# Mutating a minibinder against an AA9 polysaccharide monooxygenase

A loop tyrosine, with a broad ring for packing and a hydroxyl for hydrogen bonding, marked this site on AA9 family lytic polysaccharide monooxygenase D from Agaricomycetes. The binder was a helical minibinder of 74 residues. All structures came from modelling, and all effects on binding were computed from them rather than measured.

Target sequence: MKAFFAVLAVVSAPFVLGHYTFPDFIEPSGTVTGDWVYVRETQNHYSNGPVTDVTSPEFRCYELDLQNTAGQTQTATVSAGDTVGFKANSAIYHPGYLDVMMSPASPAANSPEAGTGQTWFKIYEEKPQFENGQLVFDTTQQEVTFTIPKSLPSGQYLLRIEQIALHVASSYGGAQFYIGCAQLNVENGGNGTPGPLVSIPGVYTGYEPGILINIYNLPKNFTGYPAPGPAVWQG

Starting binder: SIEELIELVQELIDFLEENEEESAELIYRVDDVVEEGLLTPKEEFYYLVNFNGDVRKELIERLKEIKKELEEEQ

Folding the sequences together gives this model.
């Protein structure tokens, strides 16, 4: 009879879909931590809006306050080989590419200057599949889990999740970056040599074929999603 | 406001009636409607990846339904 009254407000879903943050670290126990406890609070903490300037110093961790947020954020102790993760504040709705990078943190994981060198390496990625002439995306994920490589040397690290949303990436500057940095103390590590190493910012120009891309009308010679940035370190 | 949402939807309808081809402008206009929660990201991908004359008309009809629902909320 009046079902549209209740449906009208809720079904329209007026809140922002596809805009998200990564406020929660997932501990090795599987416990999802509180917002911004181990993840540096980001400038978009209220708006959920993306980063689009890949050349800015803020592209590294997008933290709320470059000088103070690191020191106000806790550092989680984990072991090399642990499965850890991030939980977004909503489903990661926009089609895209997702990666996780790490950097040794000097002098410490809670230092504002941590991660400023050519010290970042990729440990995990989720690439869209290429099937029947189209990219295929998972747009339902909210928790992202992965293993810290067993051979990673012990020490303090930044752990950076990045989702590159490609739904409006057909023009330069259109790709949307959703970023979070967790602060880690890694124990029980090995003797691995992480690489390839990149700088953040510096890793992207914005012209990469996996960043500047029309996902709805792929290039004629397309053979699969060309992941940007370094290859995953096999640890 | 609901009035702003109705205008946003109507502007996309008008654009679709005047333009038959996929373009960067179409992509951004559809996404503006998705950002307001009026279309889903799944619908966005469907309409854009399959865009042609029939899908264009299908999207116009879907947007007219959405506009009607918004007008009934006023």
């Amino acid at each position: 009879m009046k079902a549209f009254f209740a449906v009208l407000a809720v079904v329209s879903a007026p809140f922002v879909l596809g805009h998200y943050t990564f406020p929660d670290f997932i501990e090795p126990s599987g416990t999802v931590t509180g917002d911004w406890v181990y993840v540096r609070e980001t400038q978009n903490h209220y708006s959920n809006g993306p980063v689009t300037d890949v050349t800015s110093p803020e592209f590294r961790c997008y933290e709320l306050d470059l000088q103070n947020t690191a020191g106000q954020t806790q550092t989680a102790t984990v072991s090399a080989g642990d499965t850890v993760g991030f939980k977004a504040n909503s489903a990661i709705y926009h089609p895209g590419y997702l990666d996780v990078m790490m950097s040794p943190a000097s002098p410490a994981a809670n230092s504002p200057e941590a991660g400023t060198g050519q010290t970042w390496f990729k440990i995990y990625e989720e690439k869209p599949q290429f099937e029947n002439g189209q990219l295929v995306f998972d747009t339902t994920q909210q928790e992202v889990t992965f293993t810290i490589p067993k051979s990673l040397p012990s020490g303090q690290y930044l752990l950076r999740i990045e989702q590159i949303a490609l739904h409006v990436a057909s023009s330069y500057g259109g790709a949307q970056f959703y970023i979070g940095c967790a602060q880690l103390n890694v124990e029980n590590g090995g003797n691995g040599t992480p690489g390839p190493l990149v700088s953040i910012p510096g890793v992207y120009t914005g012209y990469e074929p996996g960043i500047l891309i029309n996902i709805y009308n792929l290039p004629k010679n397309f053979t699969g999603y060309p992941a940007p940035g370094p290859a995953v370190w096999q640890g | 406001s609901i009035e702003e949402l109705i205008e946003l939807v109507q502007e996309l309808i008008d654009f679709l009636e005047e333009n038959e081809e996929e373009s960067a402008e179409l992509i951004y206009r559809v996404d503006d409607v998705v950002e307001e929660g009026l279309l889903t990201p799944k619908e966005e991908f469907y309409y854009l990846v399959n865009f042609n004359g029939d899908v264009r008309k299908e999207l116009i009809e879907r947007l007219k339904e959405i506009k009607k629902e918004l007008e009934e909320e006023q």

That tyrosine, target Y216, initially met binder I27 from helix 2 and F45, L48 and V49 from helix 3. Binder F45 also reached target F137 and I215. Binder I27, Y28 and D31 gathered around target V168, while binder P41 rested on target Y93. These enzymes hold copper with the histidine that begins the mature chain, so target residues before H19 probably belong to a signal peptide, and contacts with them deserve caution.

## 1. D31A

D31A sent computed binding sharply down from the starting design. The aspartate, in binder helix 2, had lain against target V168. Shortening it may have removed support that this sequence needed, but the mutant could not be placed reliably, leaving the cause uncertain.

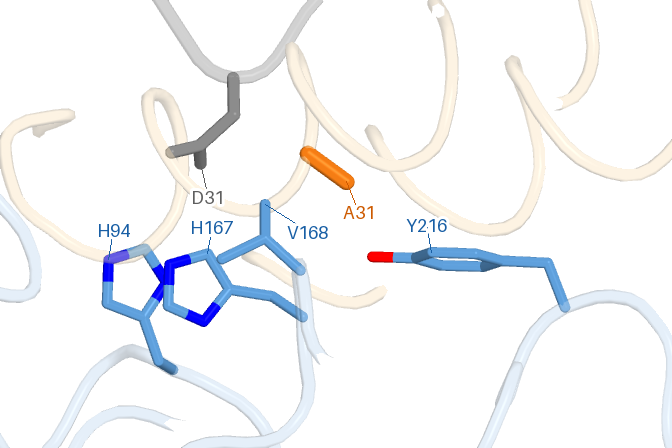
D31A laid onto the earlier pose, with the old side chain gray, the new one orange, and target H94, H167, V168 and Y216 blue. Dashes in these pictures mark polar contacts in a single prediction; the text goes by what most predictions agree on, which may be fewer bonds.

## 2. E22S and F45V

The E22S, F45V mutant greatly underperformed the starting design in silico. Binder loop residue 22 lost its hydrogen bond to target N214, and the binder moved. Where F45 had packed against target F137, I215 and Y216, valine only grazed P95 and Y216. It was plausibly too short for that hydrophobic patch, though either mutation could have caused the drop.

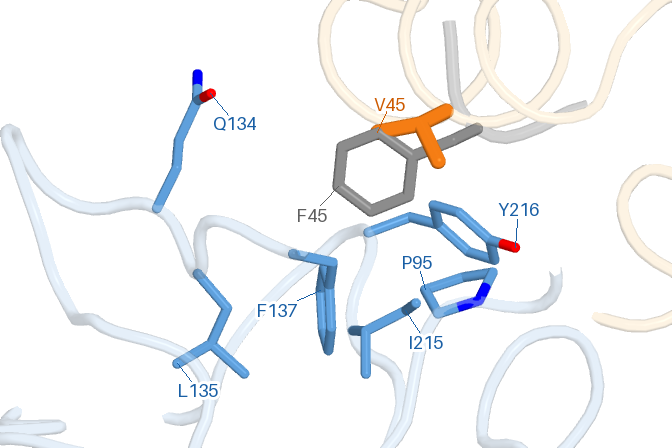
F45V among target P95, F137, I215 and Y216.

## 3. G37R and F45M

With G37R and F45M, computed binding fell far below that of the start. Binder G37 had brushed target L17 from a loop, and F45 had filled the hydrophobic patch. Arginine may have strained a turn suited to flexible glycine, but no dependable pose emerged to show it.

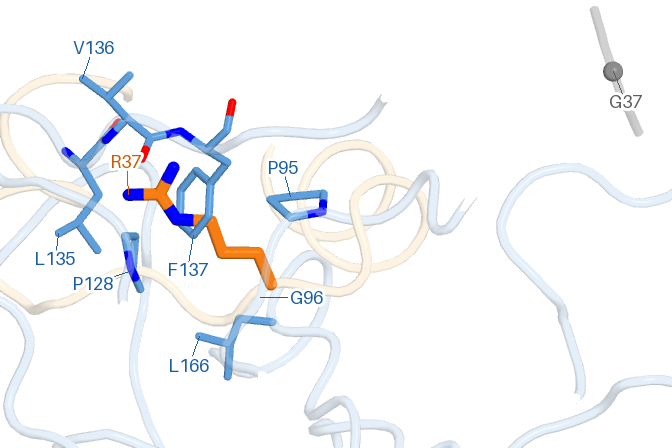
G37R overlaid on the earlier pose, with target P95, L135, F137 and L166.

## 4. D31Q and E69V

Pairing D31Q with E69V underperformed heavily in silico, so the start remained the best design so far. Binder D31 had touched target V168, whereas E69 in helix 4 had no lasting target contact. That made the longer, uncharged glutamine the likelier cause, although the mutant's placement was too uncertain to confirm this.

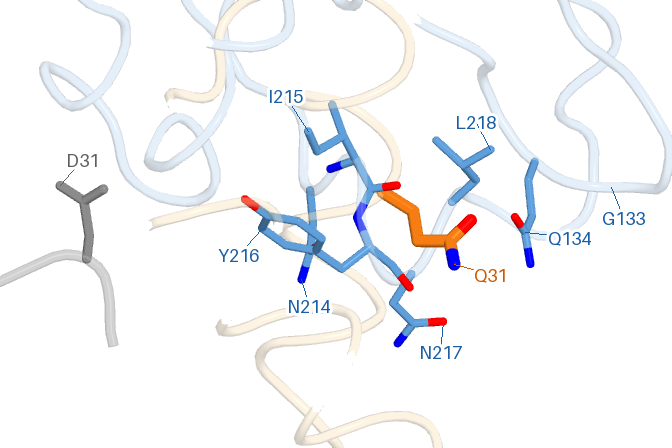
D31Q overlaid on the earlier pose, with target Q134, N214, I215 and Y216.

## 5. V49S

V49S raised computed binding and was carried forward. The valine in binder helix 3 had pressed against target Q134 and Y216, which serine only skimmed. Meanwhile, binder E44 gained packing against target H167. A smaller, polar side chain may have suited the neighbouring target glutamine and let the helix settle more favorably.

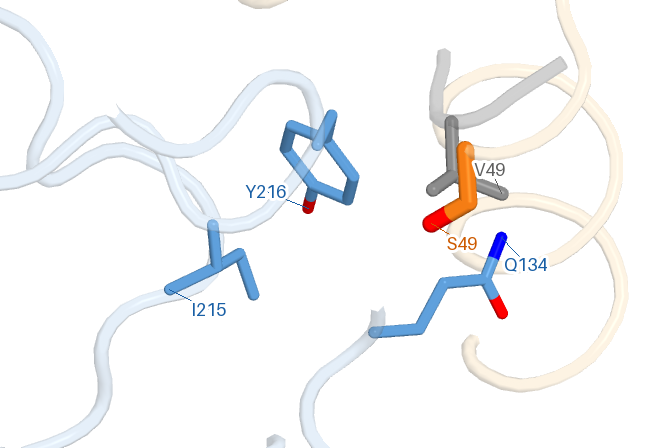
V49S beside target Q134, I215 and Y216.

## 6. L70Y

Adding L70Y left computed binding about level with the V49S design, and it was not kept. The leucine in binder helix 4 had lightly touched target V7. Tyrosine found no stable partner in the shifted pose, suggesting that this position contributed little.

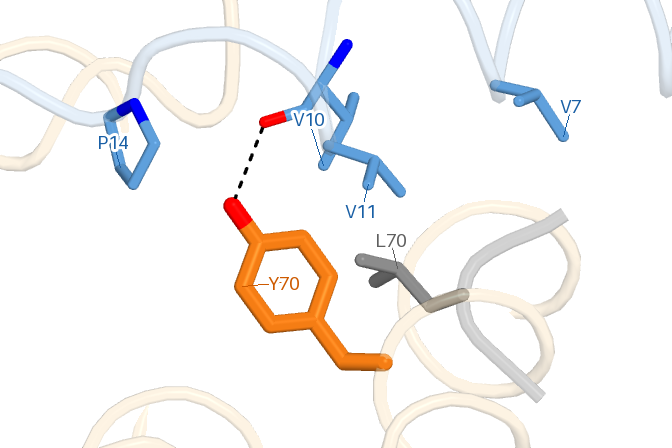
L70Y with target V7, V10, V11 and P14.

## 7. A24D, E44Q and F45M

Together, A24D, E44Q and F45M outperformed the V49S design in silico, giving a new best design so far. In binder helix 2, A24 had scarcely reached target S170 and S171, but aspartate, a good acceptor for hydroxyl groups, hydrogen-bonded to S170. Binder residue 44 switched its packing from target H167 to Y216. The flexible M45 retained phenylalanine's contacts with target F137, I215 and Y216 and added P95.

The binder also repositioned, bringing its D31 against target H167, its V34 against target Y93, and its L39 backbone into a hydrogen bond with that tyrosine. No single mutation could be credited, but methionine's acceptance here pointed toward G37R as the trouble in mutant 3.

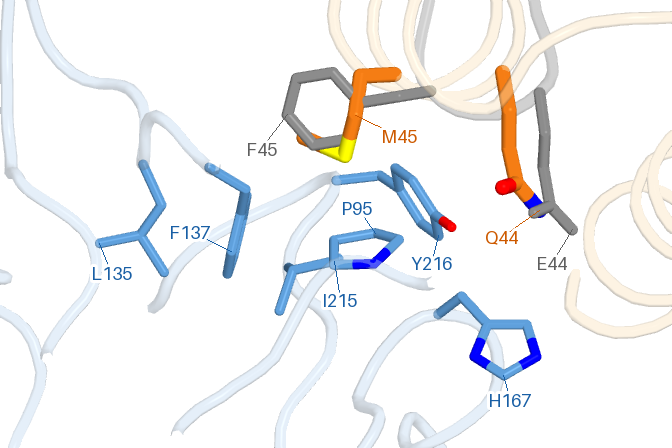
F45M and E44Q with target P95, F137, H167, I215 and Y216.

## 8. L5K and E35D

L5K with E35D made little difference to computed binding, and neither was retained. Binder position 5 in helix 1 stayed out of the interface. In helix 2, E35 had hydrogen-bonded to target H19. The shorter D35 instead bonded to target Y93, packed against G18 and made a backbone hydrogen bond with L17. As the pose changed, binder L39 lost its bond to target Y93 and binder Q44 left target Y216, so gains and losses may have cancelled.

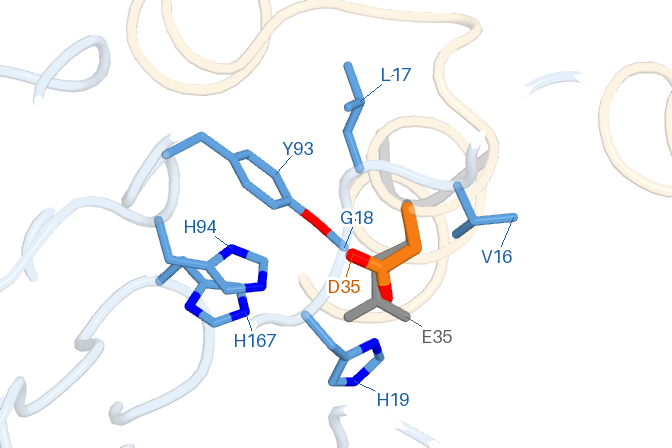
E35D near target L17, G18, H19 and Y93.

## 9. E22D, D31S and Q44Y

Computed binding dropped steeply when E22D, D31S and Q44Y were added to mutant 7. Binder residue 22 lost its faint contacts with target N214, Y216 and N217, and residue 31 loosened against target H167 and V168. Binder Y44 hydrogen-bonded to target H94 and packed against P95, H167 and Y216. Despite those contacts, its bulky ring may have pushed the binder into a poorer position, or the two shortened side chains may have cost more than it supplied.

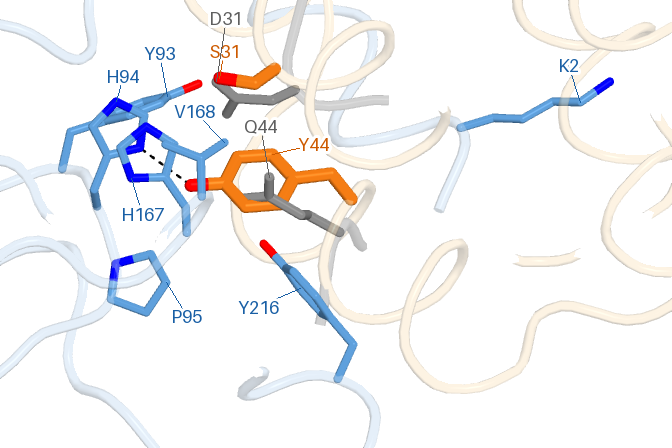
Q44Y and D31S with target H94, P95, H167, V168 and Y216.

## 10. I2F, E35H and G37A

The combination of I2F, E35H and G37A underperformed mutant 7 by a wide margin in silico. Binder I2 in helix 1 had lacked a regular partner, E35 had bonded to target H19, and G37 had grazed target L17 and Y93. Losing the carboxylate or the glycine's flexibility could have mattered, but the modelled complex was too uncertain to tell.

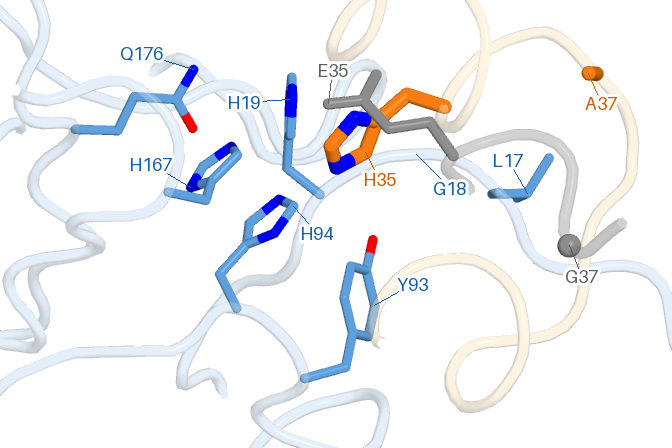
E35H and G37A with target L17, H19, Y93 and H94.

## 11. E22F and D31A

Computed binding went up with E22F and D31A, and this mutant replaced mutant 7 as the best design so far. Binder F22 packed against target Y216, which glutamate had only brushed, while A31 kept just a light touch on target H167 and V168. In the adjusted pose, binder Q44 gained a hydrogen bond to target Y216, and the backbones of binder E35 and target L17 bonded.

D31A alone had been very costly in mutant 1. The new aromatic packing, or the mutations adopted in between, may have made the aspartate dispensable. Whether alanine itself helped was unresolved.

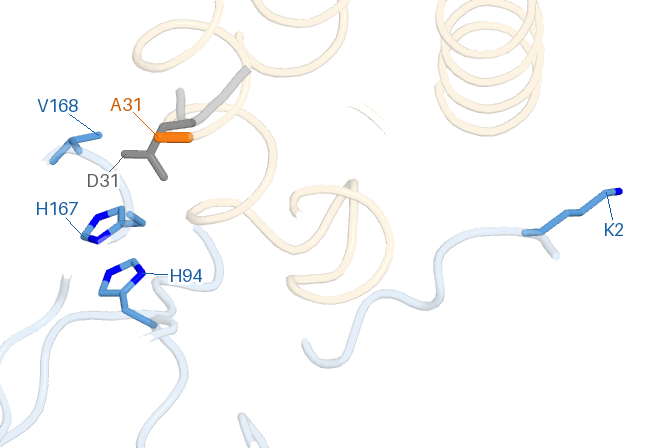
D31A beside target H94, H167 and V168.

## 12. L38F

L38F performed much like mutant 11 in silico and was set aside. The binder's loop leucine had only a glancing contact with target A3, and phenylalanine made none that persisted, so the larger ring apparently had nothing to grip.

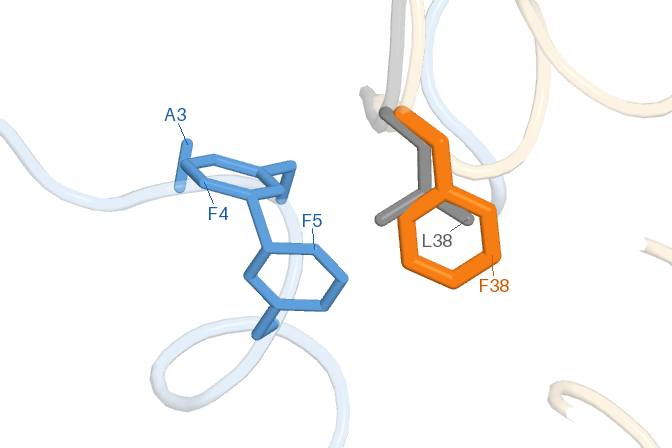
L38F with target A3, F4 and F5.

## 13. D24E and E69A

After D24E and E69A, computed binding held roughly steady, and neither was adopted. Although the binder moved, E24 hydrogen-bonded to target S170 and S171 just as D24 had in mutant 11. The serines seemed to accept a carboxylate at either length. Binder position 69 remained outside the interface.

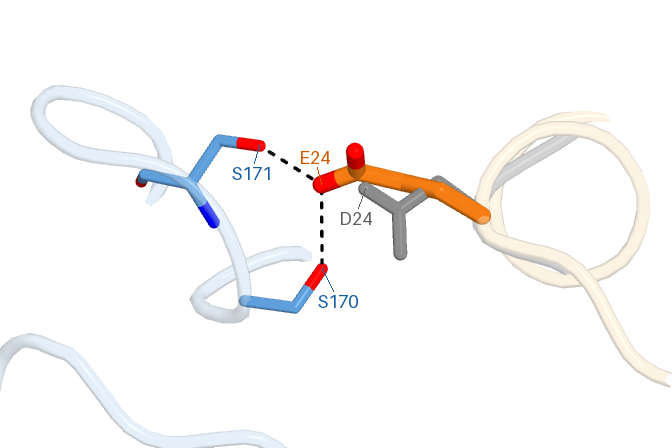
D24E beside target S170 and S171.

## 14. L70F

L70F roughly matched mutant 11 in silico and was not carried forward. The pose changed, but neither side chain engaged the target consistently. As with L70Y, an aromatic ring on this part of binder helix 4 appeared to offer nothing.

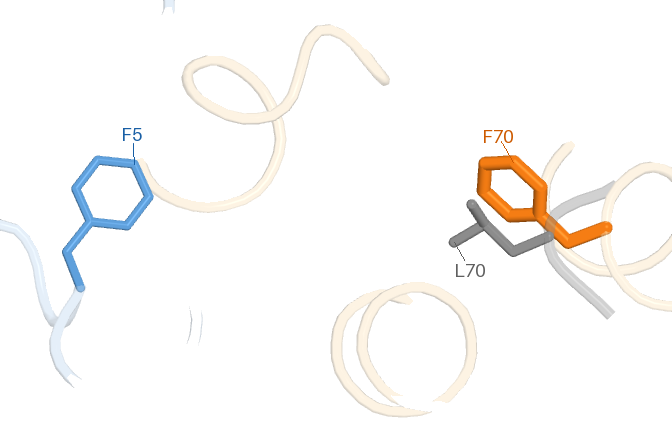
L70F with target F5.

## 15. E36M, L38F and E69R

E36M, L38F and E69R left computed binding essentially unchanged from mutant 11, and none was kept. In a shifted pose, M36 in binder helix 2 brushed target F15 and L17, where glutamate had lacked a stable contact. Binder F38 and R69 found no lasting partners. All three positions were probably too peripheral to matter much.

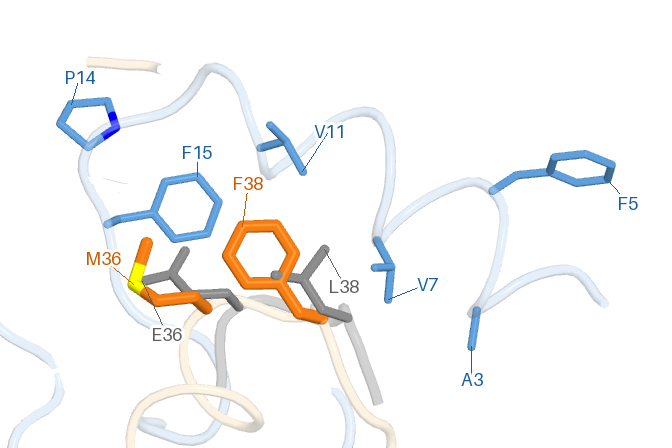
E36M and L38F with target A3, F5, P14 and F15.

## The final design and what the target favored

Mutant 11 was the best overall, carrying E22F, A24D, D31A, E44Q, F45M and V49S. It far outperformed the start in silico, and its interface was predicted with confidence.

Final binder: SIEELIELVQELIDFLEENEEFSDELIYRVADVVEEGLLTPKEQMYYLSNFNGDVRKELIERLKEIKKELEEEQ

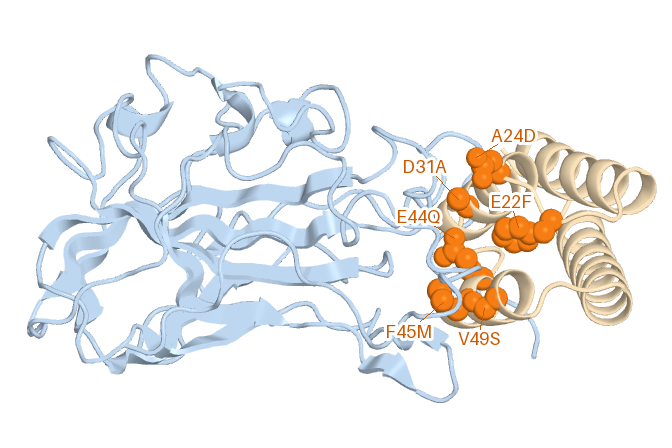
The whole final complex, with the target pale blue, the binder pale orange, and side chains that differ from the start as orange spheres.

The predictions favored surrounding target Y216 with hydrophobic side chains at binder F22, I27, M45 and L48, together with a hydrogen bond from Q44. Position 45 appeared to need a long or large nonpolar residue to reach target F137 and I215. At binder position 49, serine was preferred to valine, the only gain traced to a single mutation.

Around that core, the predictions favored either acidic residue at binder position 24, facing target S170 and S171, and the packing of binder I27 and Y28 against target V168. Target Y93 was held by the side chains of binder V34 and P41 and the backbones of V34 and L39. Binder E35 lay against target H94, and binder N50 hydrogen-bonded to target Q134.

Mutations at binder positions 5, 36, 38, 69 and 70 offered no predicted gain. The predictions argued against valine at 45, tyrosine at 44, histidine at 35, short polar residues at 22 and replacing G37, though each was seen only alongside other mutations. They favored keeping binder D31 unless the surrounding interface changed too, since its loss was tolerated only as alanine, in the remodelled binder carrying F22.